Q: The target is cytokinin riboside 5'-monophosphate phosphoribohydrolase from Eubacteriales: MKIAVYCASEFGKEELYTEAARELGQWIGASKHTLVYGGGESGLMGIVAKEVHDAGCEVIGVVPGNVAFIKNRPQPYVTKLIFTEDMSERKRKMLELADVFIALPGGIGTLDEISETITLTKIGVFHKPSILFNRNGFYEPLKQMFQTMEDAGFLAEDKMKHVLFSDDLKEMEGFLREWL

The starting nanobody, numbered sequentially along its chain: QVQLVESGGGLVQAGGSLRLSCAASGRLSPNSETGWFRQAPGKEREIVGAIDNSDGSTYYADSVRGRVTISRDYAQNTVYLQMNSLKPEDTAVYYCAAEEFRGGFGSGPEPVTEYWGQGTQVTVSS

Folding the sequences together gives this model.
């Protein structure tokens, strides 16, 4: 499978975030999947990419390629580099390439990107699962917000079966197997 | 707006040294890079090296590795390119450039604004 990972280019304030990124990257590598990510070696992005690369798996970096500095920046963990014209094309390309989307703990940009993948399956643009890597309950407030949407009548019951909140790798593997 | 002004170019003998300066006339975002590119006659523009303005880390093209150093004077808002052991093939117009990035995306930073200097000629005689 091609697994897109959305996360921060920073490390966050606590070691549990870097542990989550490392654990996810190791799981992707051990499962012999392909990583799709935004390129680079910084923060949580770098941790995931390094672990998948070191496991001998394919790492696809999708980067904005019309800027001189990015064209020449080292990509030490990337096995296949895809250049795009801008951020909009980068987001679209990652959506097209990936079979599965996983969000690590992160900021508003991570939430934006994973919410888009959830929406696109919900409205039928594609049929691809999304996982919120819920380490230490990081995404519990979002899970409650989805329940609030359902209770208020803005989200139909059972329209969110493509979304998993988990940090249990065996549960995640079982979930993804049902989608293949 | 940021303007970049290069100085320090000129004629130098092979084996010699030269230091180029890039003064910025404005404040770059901390989430940015400043670097040096060069263009020899009849060739495409190529990177020489760059410095990350947030953490001071540097990277260099293989063709110049070990012979150049990029450093930054925060007080003078100036980036330097020290070139040593110059060769005739280093003859080019040298450009200072900078790129600002926007962060906060789950897929990584976005380039936003690119700045270029006018260029300064470096000629290395044999």
């Amino acid at each position: 499978m091609k697994i897109a990972v959305y996360c921060a280019s920073e490390f966050g304030k606590e070691e549990l975030y870097t542990e989550a990124a490392r654990e996810l990257g190791q799981w992707i590598g051990a499962s012999k999947h392909t990583l799709v990510y935004g390129g680079g070696e910084s923060g949580l992005m770098g941790i995931v990419a390094k672990e998948v690369h070191d496991a001998g798996c394919e790492v696809i970096g999708v980067v904005p390629g019309n800027v001189a500095f990015i064209k020449n920046r080292p990509q030490p963990y990337v096995t296949k580099l895809i250049f795009t014209e801008d951020m909009s094309e980068r987001k679209r390309k990652m959506l097209e390439l990936a079979d599965v989307f996983i969000a690590l703990p992160g900021g508003i940009g991570t939430l934006d990107e994973i919410s888009e993948t959830i929406t696109l399956t919900k409205i039928g643009v594609f049929h691809k699962p999304s996982i919120l890597f819920n380490r230490n309950g990081f995404y519990e407030p979002l899970k409650q917000m989805f329940q609030t949407m359902e209770d208020a009548g803005f989200l139909a019951e059972d329209k969110m079966k493509h979304v998993l909140f988990s940090d249990d790798l065996k549960e995640m593997e079982g979930f993804l197997r049902e989608w293949l | 707006q940021v303007q970049l002004v290069e100085s320090g170019g000129g004629l130098v003998q092979a084996g010699g040294s030269l230091r180029l300066s890039c003064a910025a006339s404005g404040r770059l975002s901390p989430n940015s890079e400043t670097g040096w590119f060069r263009q020899a006659p009849g060739k495409e523009r190529e990177i020489v090296g760059a410095i990350d303005n947030s953490d001071g880390s540097t990277y260099y093209a293989d063709s110049v590795r070990g012979r150049v150093t990029i450093s930054r004077d925060y007080a003078q808002n100036t980036v330097y390119l020290q070139m040593n052991s110059l060769k005739p093939e280093d003859t080019a117009v040298y450009y200072c450039a900078a790129e600002e990035f926007r962060g906060g995306f789950g897929s990584g930073p976005e380039p936003v604004t690119e700045y270029w200097g006018q260029g300064t000629q470096v000629t290395v005689s044999s």

A: Every structure and binding outcome here is computed, not measured.

Q: What does Tyr59→Glu do in the binder's CDR2, where the tyrosine rests against target Arg73 and Pro74?

A: It underperforms the starting design in silico by a wide margin, with no reliable pose. Glutamate could pair with arginine, but probably cannot replace the ring's broad packing surface. The start remains the incumbent.

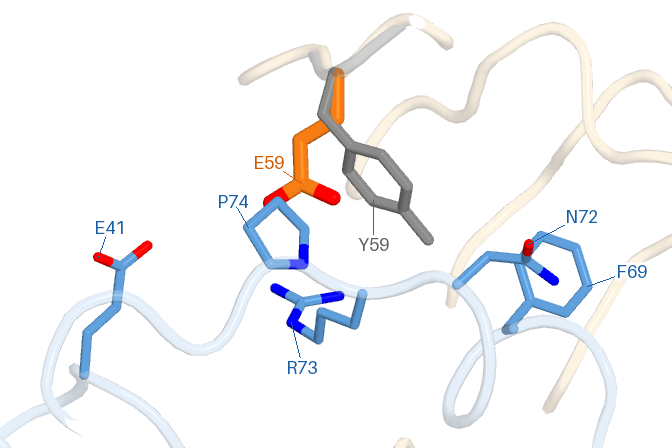
Tyr59→Glu near target Arg73 and Pro74, with the old side chain gray, the new one orange and target residues blue. Only one of the repeated predictions is pictured each time, with dashes for its possible hydrogen bonds; a bond that most other predictions lack is treated as absent in the text.

Q: Binder Ala97, at the base of CDR3, touches target Phe69. How does Ala97→Phe fare?

A: This design underperforms badly in silico and is dropped. No convincing complex emerges, perhaps because a second ring crowds the space that target Phe69 occupies.

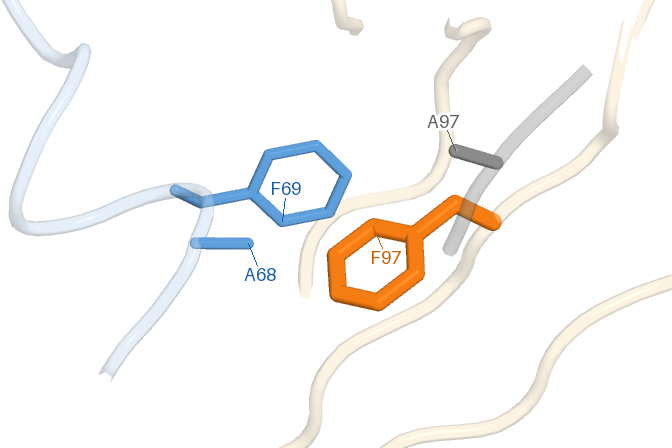
Ala97→Phe beside target Ala68 and Phe69.

Q: What about Glu99→Ile with Ser107→Ile, both in CDR3? The glutamate lies against target Phe69; the serine hydrogen-bonds to target Arg90 and Glu113 and touches Met94.

A: The pair outperforms the start in silico and becomes the incumbent. Ile99 contacts target Val67 as well as Phe69. Ile107 nestles among target Tyr6, Met87, Arg90, Lys91, Met94 and Glu113, keeping the backbone bond to Arg90. The serine's bonds to Glu113 disappear, as do backbone bonds from binder Gly106 and Gly108. Added nonpolar packing likely outweighs those losses, though neither edit can be credited alone.

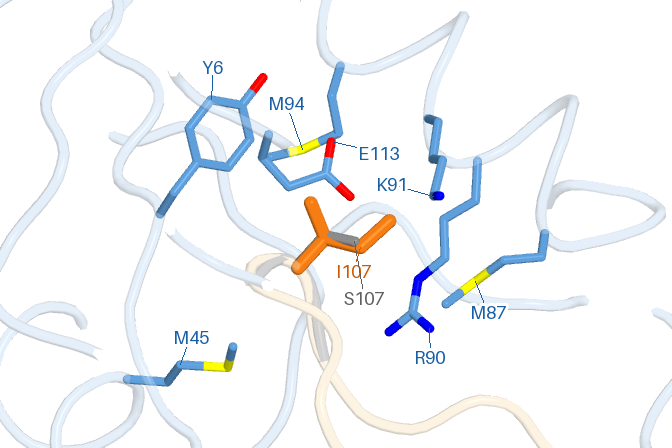
Ser107→Ile among target Tyr6, Met87, Arg90, Lys91, Met94 and Glu113.

Q: Binder Thr34 in CDR1 only grazes target Phe69, while Gly106 in CDR3 bonds backbone to backbone with target Cys7. What comes of Thr34→Arg plus Gly106→Pro?

A: In silico they underperform the incumbent severely, leaving no dependable pose. Proline lacks an amide hydrogen and restricts the backbone, which could break the Cys7 pairing, but the bulky arginine may also contribute.

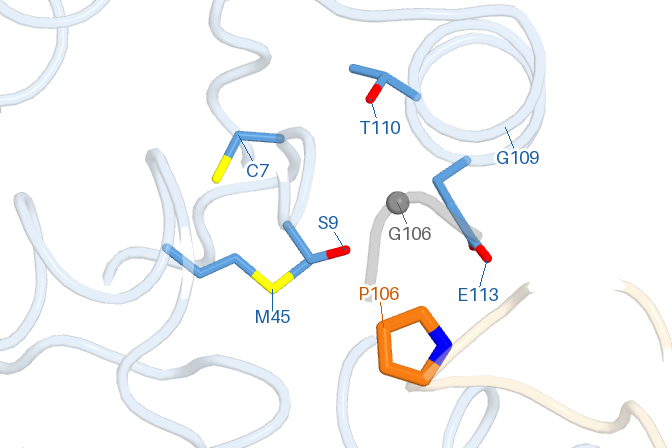
Gly106→Pro near target Cys7, Gly109, Thr110 and Glu113.

Q: And Ala50→Ile in CDR2 with Glu110→Lys in CDR3? The old residues touch target Phe69 and Met87, respectively.

A: The design falls far short, underperforming in silico without a trustworthy placement. Isoleucine may crowd Phe69, or lysine may be repelled by target Arg90 and Lys91; the two effects cannot be separated.

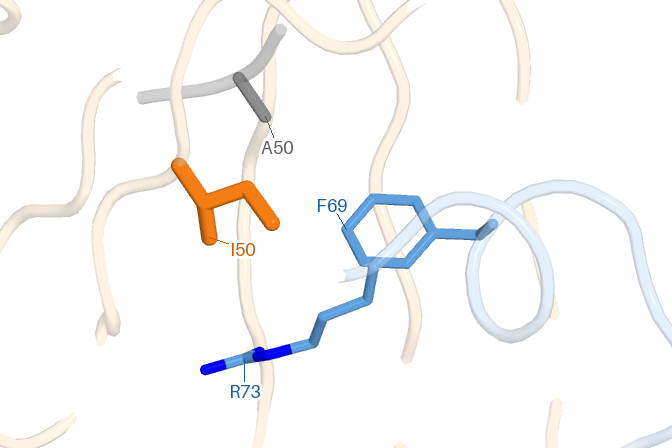
Ala50→Ile beside target Phe69 and Arg73.

Q: The binder's Glu33 in CDR1 forms a salt bridge with target Arg73. How does Glu33→Asp compare?

A: It underperforms in silico, so the incumbent stands. Asp33 keeps the salt bridge and also touches target Phe69, so the contacts do not explain the decline.

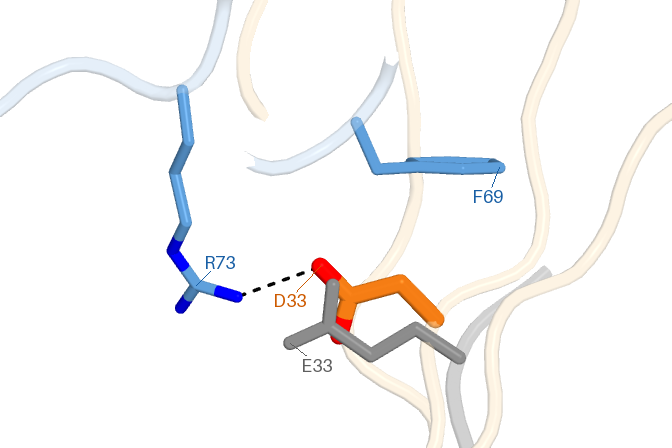
Glu33→Asp with target Phe69 and Arg73.

Q: What happens with Pro111→Arg, where the CDR3 proline sits against target Pro64, Val67 and Ile70?

A: The result underperforms heavily in silico, and its pose is uncertain. A compact ring that stiffens the loop probably suits this nonpolar patch better than a long, flexible side chain.

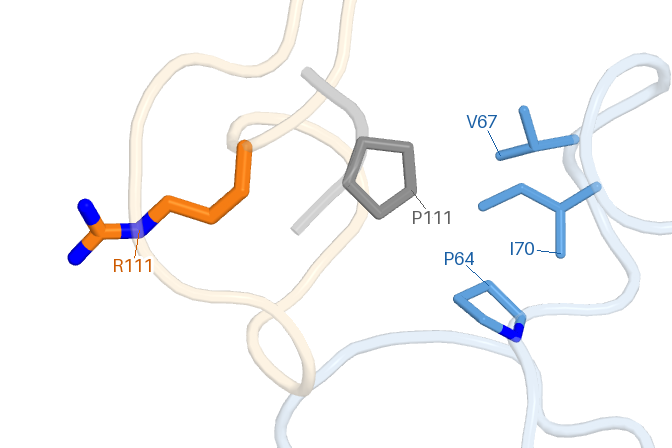
Pro111→Arg near target Pro64, Val67 and Ile70.

Q: Binder Ile107 fills the pocket around target Met87, Arg90, Lys91, Met94 and Glu113. What does Ile107→Glu give?

A: A design that greatly underperforms the incumbent in silico. The pose moves, leaving Glu107 against target Gly109, and binder residues 104 to 106 lose their holds on target Gly109, Met87 and Cys7. Despite its basic residues, the pocket seems to disfavor a carboxylate, perhaps because of Glu113 and the cost of burying a charge.

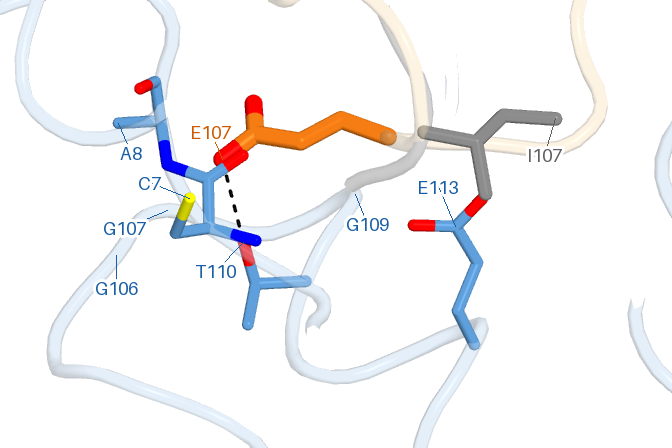
Ile107→Glu near target Cys7, Gly109, Thr110 and Glu113.

Q: How about Ala97→Leu with Gly104→Met in CDR3? The alanine meets target Phe69, and the glycine shares a backbone hydrogen bond with target Gly109.

A: Together they underperform sharply in silico, with no credible binding mode. Leucine may crowd Phe69, as suspected for phenylalanine, while methionine could restrict a turn that needs glycine. Either might be responsible.

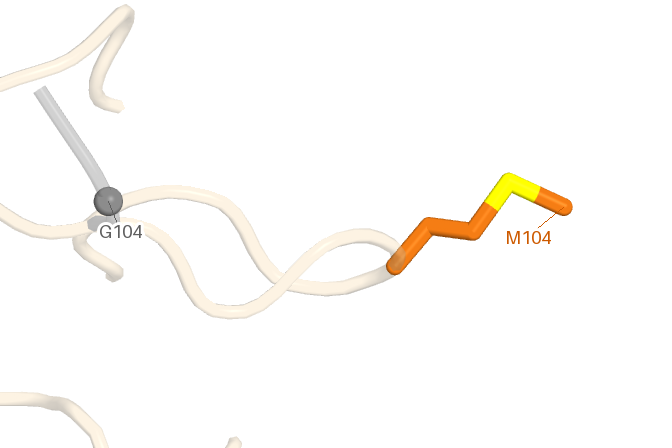
Gly104→Met, with no target residue close enough to be drawn.

Q: Suppose that same alanine shrinks, with Ala97→Gly, alongside Pro109→Ser in CDR3, where the proline's backbone bonds to target Arg90?

A: In silico, this underperforms by a large margin. The binder shifts, with Gly97 hardly reaching target Phe69 and Ser109 only brushing target Met87. Binder Val112 and Trp116 pick up contacts with target Val67 and Phe69, but residues 104 to 106 lose theirs. Both edits add flexibility, which may loosen the loop.

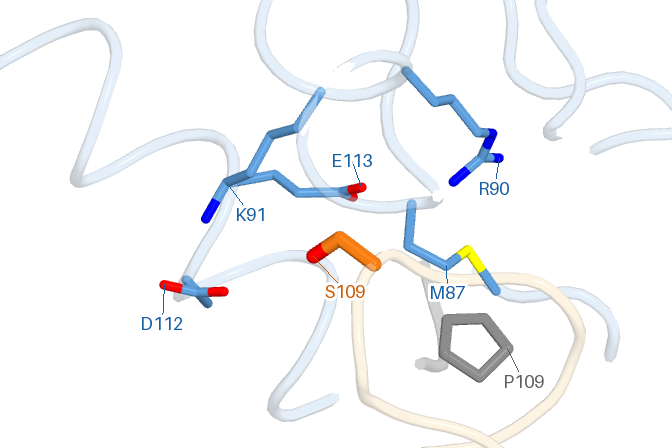
Pro109→Ser near target Met87, Arg90 and Lys91.

Q: What follows from Glu33→Gln and Pro109→Leu, which replace the binder's partners for target Arg73 and Arg90?

A: They underperform drastically in silico, and no pose is predicted with confidence. Glutamine gives up the salt bridge's charge and leucine gives up proline's rigidity, so both are plausible causes.

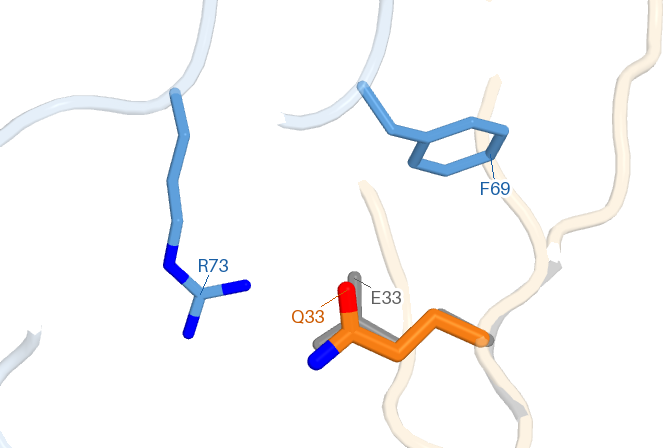
Glu33→Gln beside target Phe69 and Arg73.

Q: How does Gly106→Ile do by itself, at the binder's backbone link to target Cys7?

A: It leaves the design far behind, underperforming in silico with no settled pose. This position probably needs glycine's small size or backbone freedom, which would also fit the earlier design containing proline here.

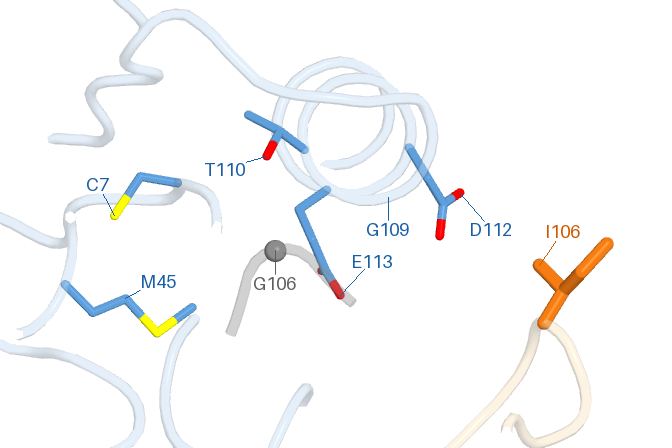
Gly106→Ile among target Cys7, Met45, Thr110 and Glu113.

Q: What if Glu33→Asp, at the salt bridge to target Arg73, comes with Ile99→Phe, where the isoleucine contacts target Val67 and Phe69?

A: The combination underperforms steeply in silico and yields no reliable complex. Asp33 alone cost less and kept its pose, which suggests that the larger ring at 99 adds crowding, at least in this pairing.

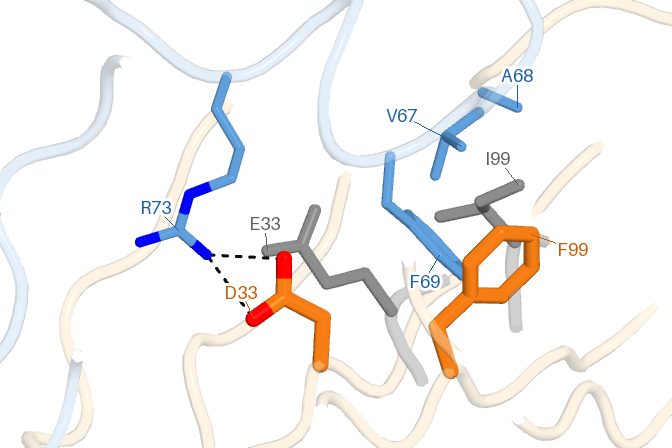
Glu33→Asp and Ile99→Phe around target Val67, Ala68, Phe69 and Arg73.

Q: And Ile99→Glu with Phe105→Pro in CDR3? The isoleucine lies on target Val67 and Phe69, the phenylalanine on target Met87 and Lys91.

A: Here the design underperforms the incumbent enormously in silico, and its placement is unresolved. The starting design held a pose with Glu99, so backbone strain from proline is the likelier suspect, though it is not isolated.

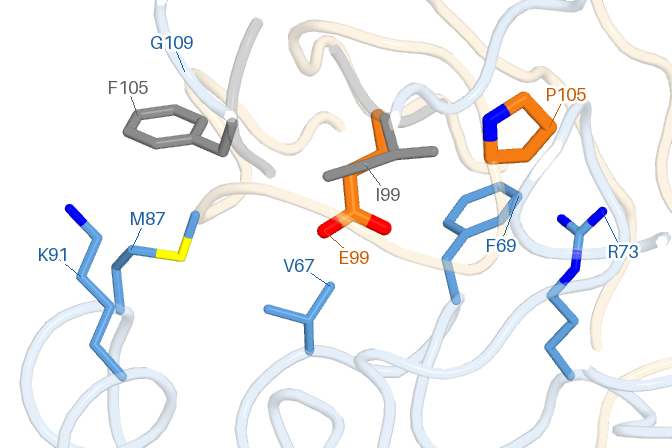
Phe105→Pro and Ile99→Glu near target Val67, Phe69, Met87 and Lys91.

Q: What about Glu33→Lys, facing target Arg73, together with Phe105→Leu, at the contact with target Met87 and Lys91?

A: These edits underperform by a long way in silico, giving no convincing pose. Lysine likely turns attraction to Arg73 into repulsion; the leucine's share is unknown.

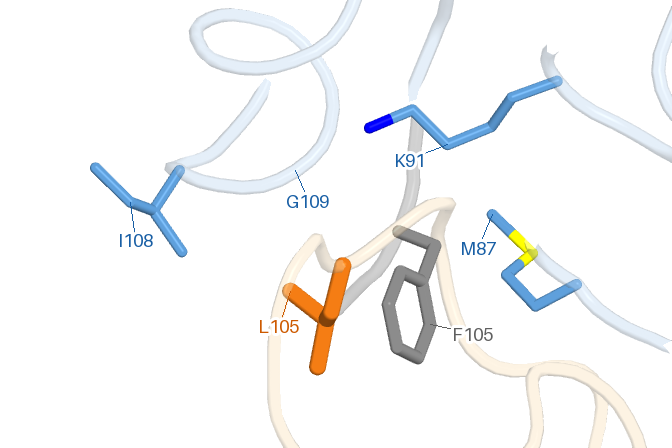
Phe105→Leu near target Met87, Lys91, Ile108 and Gly109.

Q: In CDR3, Glu110 touches target Met87, while Glu114 touches target Val67 and hydrogen-bonds to the backbone of Ala68 and Phe69. How do Glu110→Thr and Glu114→Asp fare?

A: Their design strongly underperforms in silico. The Met87 and Val67 contacts survive, but Asp114 makes neither backbone bond, possibly because it is too short. Binder Phe37 loses target Ala68, and Ile107 trades its backbone bond to target Arg90 for one to Gly38. The threonine may share the blame.

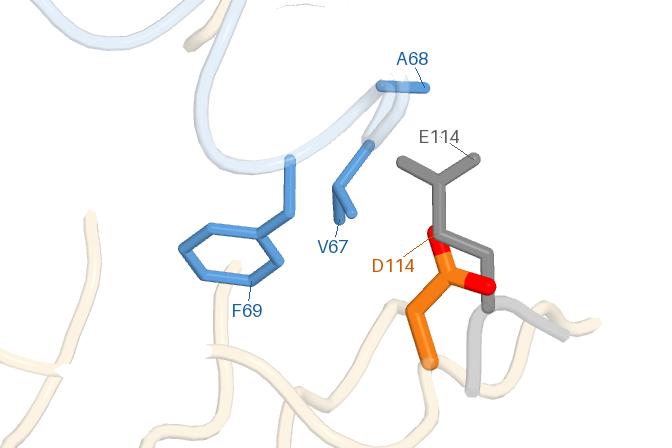
Glu114→Asp beside target Val67, Ala68 and Phe69.

Q: Does Pro111→Met change things at the target's Pro64, Val67 and Ile70 patch?

A: It underperforms dramatically in silico. Met111 finds no lasting contact, the pose shifts, and binder Phe101, Gly104 and Gly106 lose their target partners. With the arginine result, this suggests that proline's shape matters and being nonpolar is not enough.

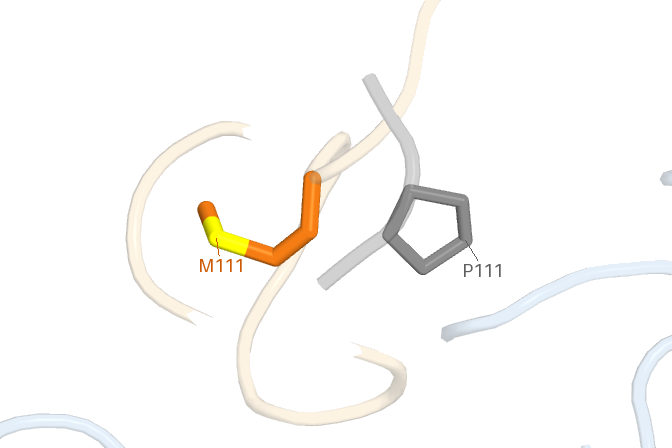
Pro111→Met, with no target residue near enough to be shown.

Q: What does Phe105→Asp do, replacing the binder ring that leans on target Met87 and Lys91?

A: It outperforms the incumbent in silico and takes its place. Asp105 hydrogen-bonds to the backbone of target Gly107, Ile108, Gly109 and Thr110, and to the Thr110 side chain. This glycine-rich stretch leads into a helix, where exposed amides probably cradle the carboxylate. Binder Gly104 switches from target Gly109 to Ser9, and binder Gly106 gains a bond to target Thr110. The new network apparently outweighs the ring's packing and binder Ile107's lost contacts with target Tyr6 and Glu113.

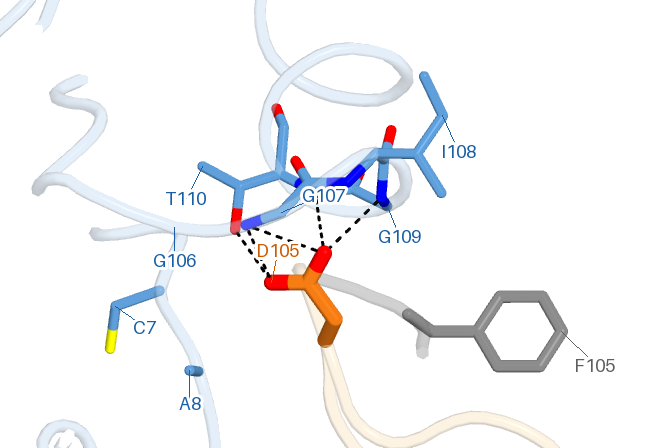
Phe105→Asp with target Gly107, Ile108, Gly109 and Thr110.

Q: Which design is best overall?

A: The one carrying Glu99→Ile, Phe105→Asp and Ser107→Ile, which far outperforms the start in silico and has a confidently predicted interface: QVQLVESGGGLVQAGGSLRLSCAASGRLSPNSETGWFRQAPGKEREIVGAIDNSDGSTYYADSVRGRVTISRDYAQNTVYLQMNSLKPEDTAVYYCAAIEFRGGDGIGPEPVTEYWGQGTQVTVSS

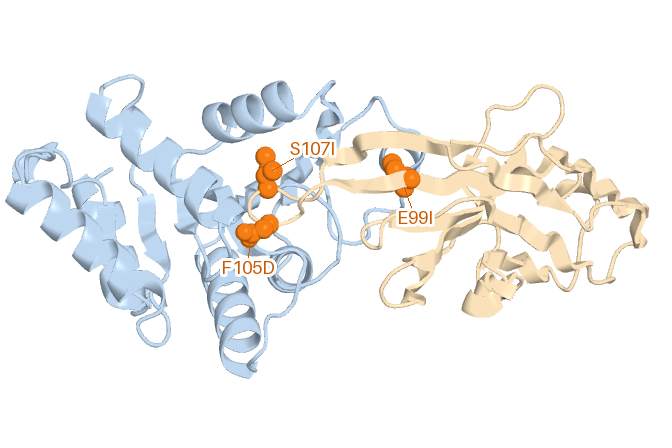
The whole final complex, with the target pale blue, the binder pale orange and side chains that differ from the start as orange spheres.

Q: What does this target want from a binder?

A: The predictions favor a CDR3 tip with aspartate at 105, bonding to the target's Gly107 to Thr110 backbone, and isoleucine at 107, against target Met87, Arg90, Lys91 and Met94. Binder glycines at 104 and 106 supply backbone bonds to target Ser9 and Cys7, while prolines at 109 and 111 appear to hold the loop in shape.

Around target Val67 to Ile70, they favor closely fitted nonpolar residues: binder Ala97 and Ile99, supported by Phe37, Phe101 and Trp116. Binder Glu114 reaches the backbone there, and Glu33 and Tyr59 engage target Arg73.

They argue against bulk at binder positions 97 and 106, an acid at 59 or 107, shortening Glu33 and replacing Pro111. The preferences at 99, 104, 109 and 114 are less certain, since those positions change only in paired edits.